Scientist: The target is a Roadblock/LAMTOR2 domain-containing protein from Pseudomonadota.

Target sequence: MATLNEICKGILGDVEGAVGCAVVDLNSGLMLASAHSVPYFSQTYIDAVAAASVEMFRGKNIVAVEKLLASQRGVPVSKSIQEMQMTTAGTFHFMSVIPEKPDALVVLITSRKANLGMGWSALRRALGEIAPLCP

Starting minibinder: NDKIKKLKKVFKFLIQEAVNDPGNLEFYLNQIKLLLKKLAKIFEEDGDEEDEDAYYKMLSQFQKLLKKVKKKQ

Folding the sequences together gives this model.
Amino acid sequence: MATLNEICKGILGDVEGAVGCAVVDLNSGLMLASAHSVPYFSQTYIDAVAAASVEMFRGKNIVAVEKLLASQRGVPVSKSIQEMQMTTAGTFHFMSVIPEKPDALVVLITSRKANLGMGWSALRRALGEIAPLCP
Amino acid sequence: NDKIKKLKKVFKFLIQEAVNDPGNLEFYLNQIKLLLKKLAKIFEEDGDEEDEDAYYKMLSQFQKLLKKVKKKQ
């Protein structure tokens, strides 16, 4: 059975322009797995990406919006963000929680030459393999 | 208490992977160190005797892992 690190490495091979892939535990901000194809993908950079991802998906501003929605709808709203697409000057970021384990987040980072559809397809295909290996 | 329970799951995962996937050992050791720092901070802010006990149990397990790694080198 493949490890999470091996699955991340496989995703890098499946997507032209991929530079890094990680699995993040959103509860702790710790990484469960990380793979990269470029030398600037240092541990410091990876830790910062993990911390930023926690804020984007579960930060206090997001929780505040979810509380307002819960009040309006009369039911609890939590952990509502499931996917994000982020584009920087140099990179695309594909981020998805795992539906079966929504506290696990998969992040794929590519250069701008990557095809967006192919990036999402590769990431979404990997969610099923990643889910059973997450704590 | 819920925070501690979730950190225990991640700790168990990282310890297991460090043994089963030694090619990525440095990555796992670094994440375990970060986990223990986060746990110590929670303990400082929220600390009761059960949280402190959980921290020291995890620290002991990490130290056993380090000894095991050193023997293999």

Colleague: All the structures and outcomes we discuss are computed, and none is measured.

Scientist: The first round makes G23P and N30Y in the binder. G23 is a loop residue with no lasting target contact, while N30, on helix 2, rests against the target's Q43. What happens?

Colleague: The pair is expected to make little difference, so the starting design remains the baseline. P23 stays off the target. Y30 keeps Q43 and hydrogen-bonds to the target's D47, with no evident payoff.

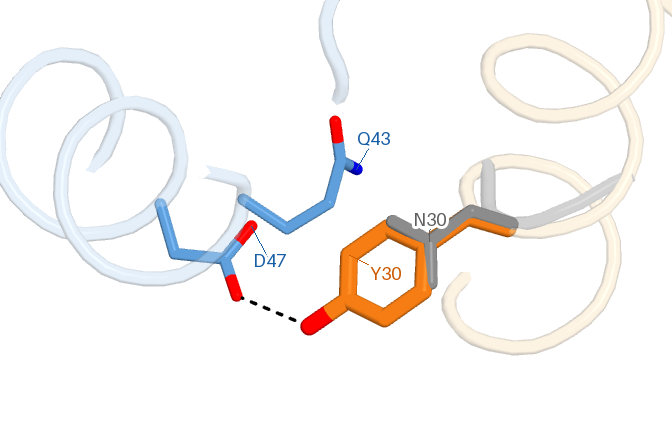
N30Y beside target Q43 and D47, with the old side chain gray, the new one orange and target residues blue. Dashes in these pictures mark polar contacts in a single prediction; only those that persist from model to model count as bonds in the text.

Scientist: What about L35A? That helix 2 leucine lies against the target's L30.

Colleague: It is expected to help, and it joins the baseline. A35 still touches L30, and the binder's K6 gains salt bridges to target D25 and D103. The smaller side chain may let the binder settle so that these opposite charges meet.

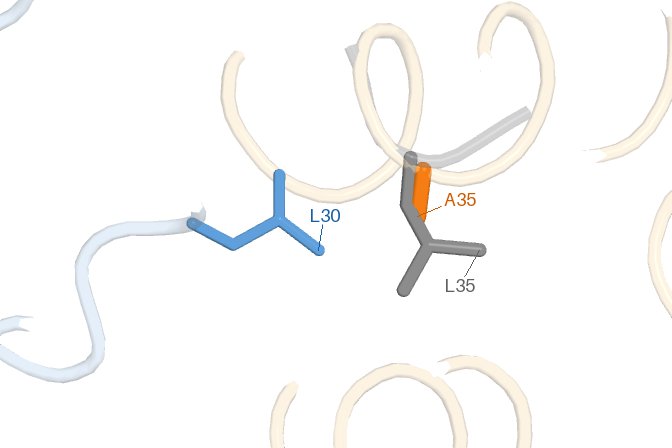
L35A beside target L30.

Scientist: Next come F13M and Y28E. F13, on helix 1, nestles against target L4, L32 and P135, and Y28, on helix 2, hydrogen-bonds to target N5.

Colleague: Together they are expected to hurt badly. E28 keeps the N5 bond, but M13 loses P135, and the binder's K6 loses its bridge to target D25. Flexible methionine may fill this hydrophobic patch less well than a ring, though either mutation could be responsible.

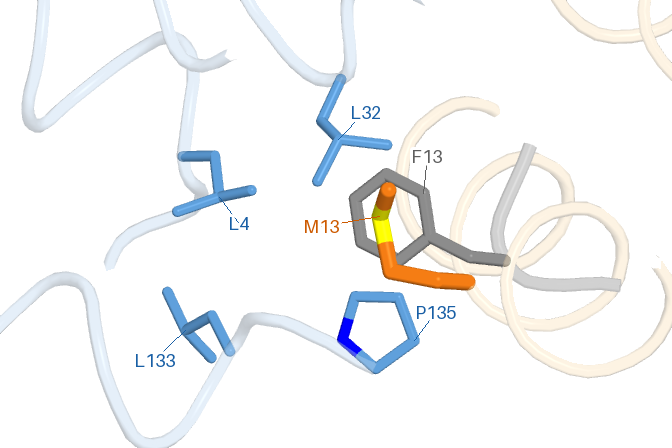
F13M among target L4, L32, L133 and P135.

Scientist: And K3T with F27W? K3, on helix 1, grazes target N27, while F27, on helix 2, covers the target strand at M31, L32 and A33.

Colleague: That combination is expected to hurt. The new threonine still grazes N27, and W27 extends to target S34 and Q43, but the binder's N24, Q31 and A35 all lose packing. The larger ring may be nudging its neighbours away.

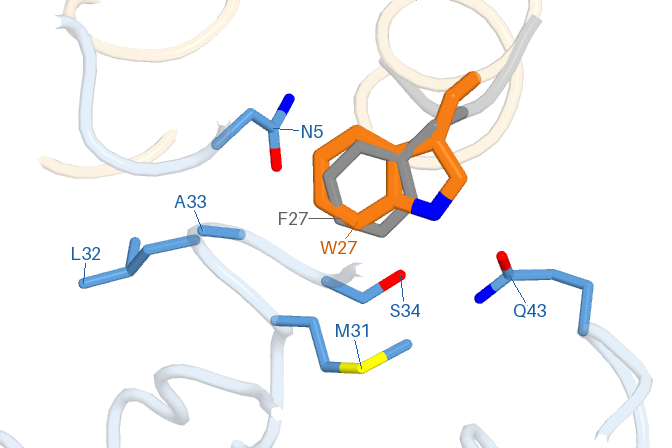
F27W with target N5, M31, L32, A33, S34 and Q43.

Scientist: Suppose F27M alone replaces that ring on the strand.

Colleague: The prediction is that it hurts. M27 holds target A33 but lets go of M31 and L32, and the bridge from binder K6 to target D25 disappears. A slim chain probably cannot cover the strand as a flat ring does.

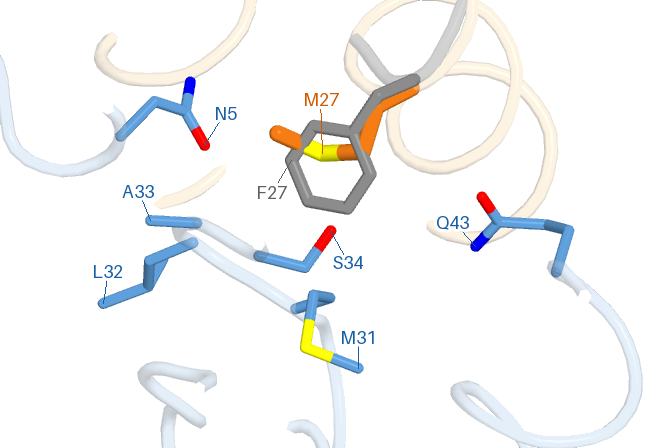
F27M facing target M31 through S34, with N5 and Q43 nearby.

Scientist: This round pairs I4V, on helix 1 and without steady target contact, with N30H, at the asparagine touching target Q43.

Colleague: These are expected to help, and both enter the baseline. V4 stays off the target, while H30 keeps Q43 and adds packing and a hydrogen bond with target D47. Histidine is a plausible partner for a carboxylate, but tyrosine makes the same contacts in a pair that brings no gain. The contacts therefore don't explain the difference, and neither mutation can take sole credit.

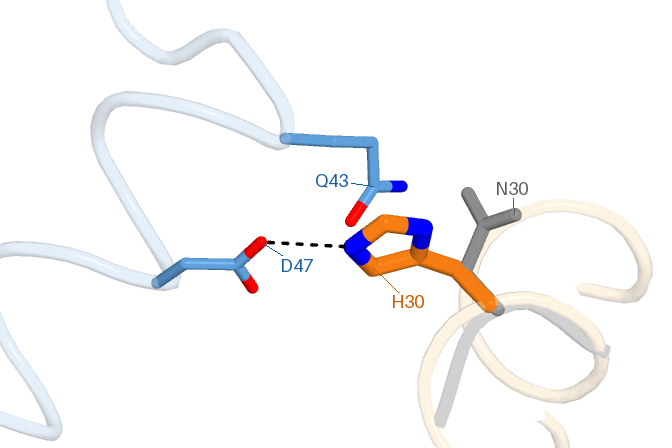
N30H beside target Q43 and D47.

Scientist: How does K71A fare? That lysine is on helix 3, clear of the interface.

Colleague: No real change is expected, and the baseline keeps K71. Alanine doesn't engage the target either, which probably explains the indifference.

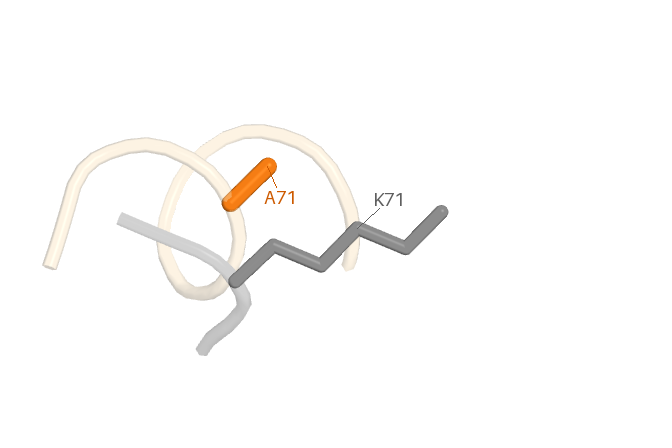
K71A, with no target residue near enough to draw.

Scientist: Now K3E comes with F27M. K3 brushes target N27, and in this baseline F27 spans target M31 through S34.

Colleague: They are expected to hurt. E3 has no lasting contact, and M27 retains only A33. The binder's Y28 and Q31 gain hydrogen bonds, but its K6 loses both salt bridges. Since F27M is unfavourable alone, lost strand coverage may be explanation enough.

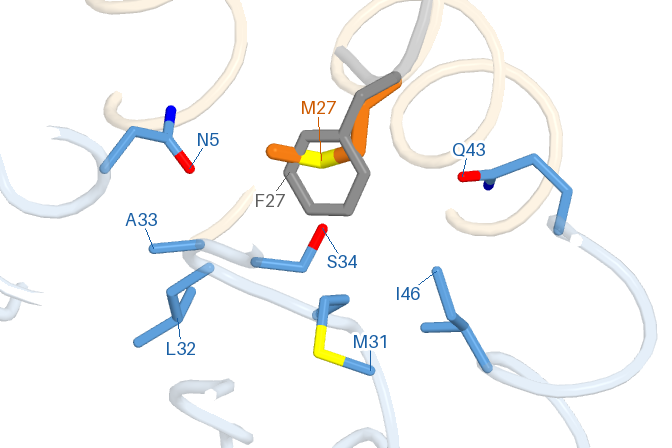
F27M near target M31 through S34, Q43 and I46.

Scientist: What of E17I? This helix 1 glutamate only skims the target's T3.

Colleague: It is expected to hurt. I17 finds no steady partner, and although binder K9 reaches target P135, binder K6 parts from target D25 and D103. The effect may be indirect, through a shift in how helix 1 sits.

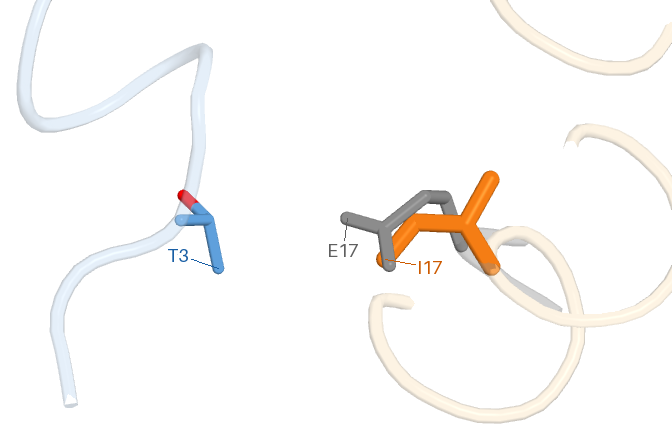
E17I near target T3.

Scientist: Take E26D and Q31D, both on helix 2. E26 grazes target Q43, while Q31 lies against target M31 and hydrogen-bonds to its backbone.

Colleague: This pair is predicted to hurt. D26 still grazes Q43 and D31 keeps the M31 contacts, but D31 puts a negative charge near target D47, and binder F27 loses target S34. Repulsion is a plausible cause, though the mutations aren't separated.

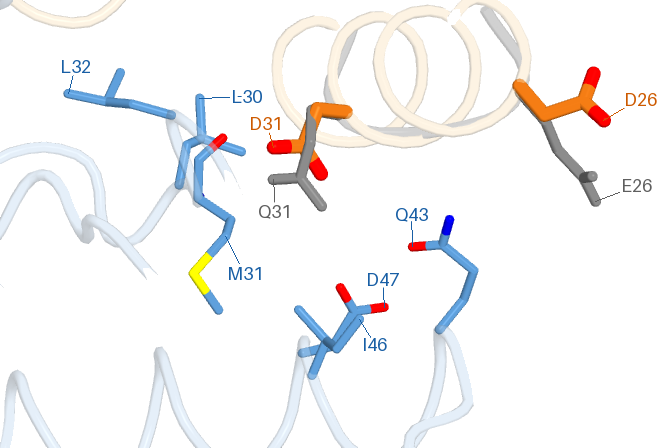
Q31D and E26D with target L30, M31, L32, Q43, I46 and D47.

Scientist: What about D21N with L34K? D21, in the loop, lightly touches target T3 and N5, and L34, on helix 2, leans on target L30.

Colleague: The two are expected to hurt. N21 touches just as lightly, and K34 keeps L30 while forming a salt bridge with target D47. Binder K6, however, loses both of its bridges, which may outweigh the new one.

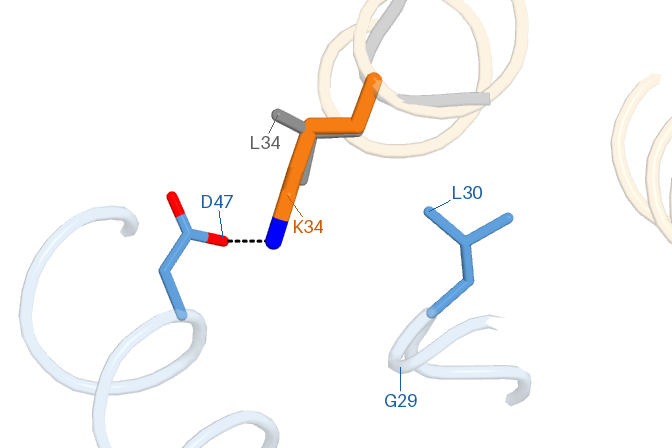
L34K beside target G29, L30 and D47.

Scientist: And if those same residues, D21 near target T3 and N5 and L34 on target L30, undergo D21E and L34D?

Colleague: That is also expected to hurt. The longer E21 hydrogen-bonds to T3 and N5, but D34 abandons L30 and sits near target D47. Trading hydrophobic contact for repulsion probably costs more than the loop gains.

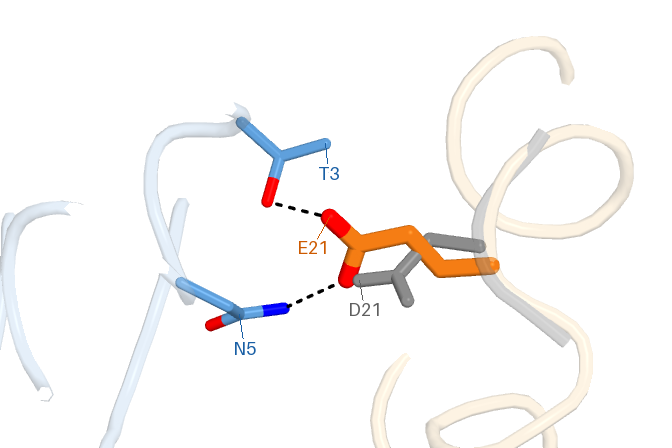
D21E beside target T3 and N5.

Scientist: Another round combines F27M with A35Y. F27 covers target M31 through S34, and A35 now only brushes target L30.

Colleague: These are expected to hurt a great deal. Y35 reaches target S28 and L30, but M27 holds only A33, and binder K6 loses target D25 and N27. The drop is larger than in the other F27M rounds, suggesting that bulk at position 35 adds a penalty, consistent with L35A.

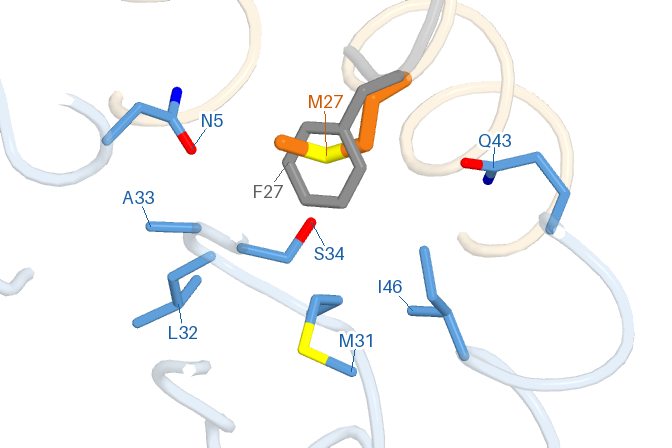
F27M alongside target N5, M31 through S34, Q43 and I46.

Scientist: How about D21E with F27V, changing the light loop contact with target T3 and N5 as well as the ring on the strand?

Colleague: Expect them to hurt severely. E21 again forms its hydrogen bonds, but V27 merely skims target M31, S34 and Q43. Valine seems too short to cover the strand, though its share of the damage isn't isolated.

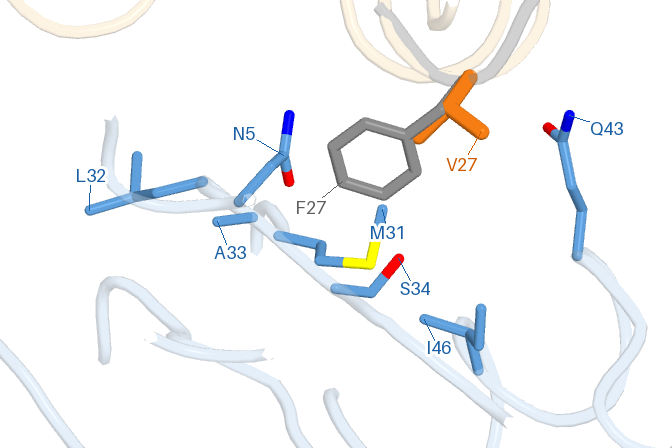
F27V opposite target M31 through S34 and Q43.

Scientist: What does F27W do by itself, in place of the phenylalanine across target M31 through S34?

Colleague: It is expected to hurt. W27 keeps the strand contacts and hydrogen-bonds to target Q43, yet binder Q31 loses its packing against target M31, as in the earlier tryptophan round. The site appears to need a ring that covers the strand without crowding Q31.

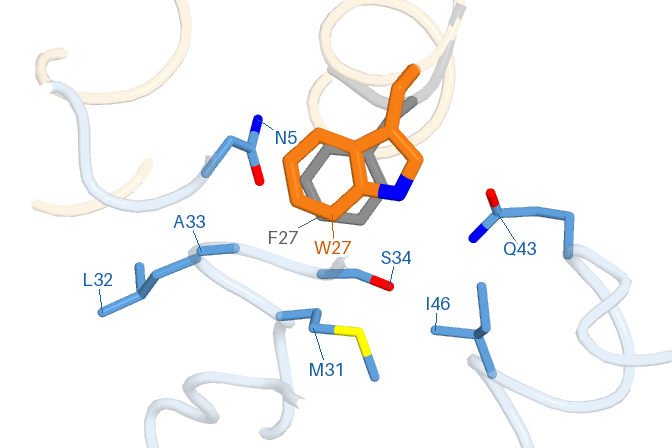
F27W against target M31 through S34, with Q43 and I46 nearby.

Scientist: And L34K alone, at the leucine resting on target L30?

Colleague: It is expected to be roughly neutral, so the baseline keeps L34. K34 preserves the L30 contact, presumably through its hydrocarbon stem, and bridges to target D47 for no net gain. That points to D21N, or the combination, as the trouble in the earlier pair.

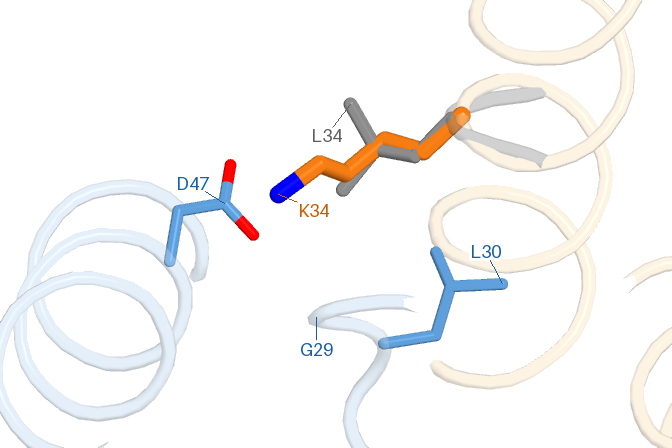
L34K with target G29, L30 and D47.

Scientist: Which design comes out best overall?

Colleague: The one carrying I4V, N30H and L35A. It is predicted to improve on the start, and its interface is modelled with confidence.

Final sequence: NDKVKKLKKVFKFLIQEAVNDPGNLEFYLHQIKLALKKLAKIFEEDGDEEDEDAYYKMLSQFQKLLKKVKKKQ

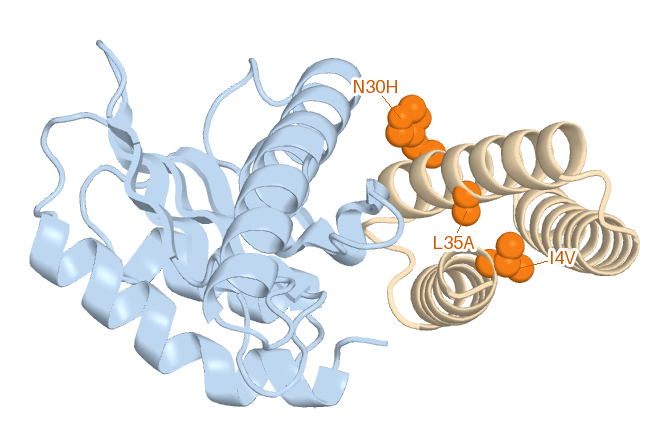
The final complex, with the target pale blue, the binder pale orange and the I4V, N30H and L35A side chains as orange spheres.

Scientist: So what does this target want from a binder?

Colleague: The predictions favour well-fitted hydrophobic cover for the target strand from L30 to S34, supplied by the binder's V10, F13, F27 and L34. Phenylalanine at 27 is the clearest preference, since both methionine and tryptophan fall short on their own. A ring at 13 also looks worth keeping, while 35 does better small.

Around that core, the favoured design has a positive K6 facing target D25 and D103. It also has hydrogen-bonding side chains: Y28 to target N5, H30 to target D47, and Q31 and K38 to the target backbone at M31 and S28.

The predictions argue against isoleucine at binder position 17 and, less certainly because those mutations come in pairs, against acidic residues at 31 or 34, near target D47. They also give little reason to chase an extra hydrogen bond or salt bridge at the expense of existing packing.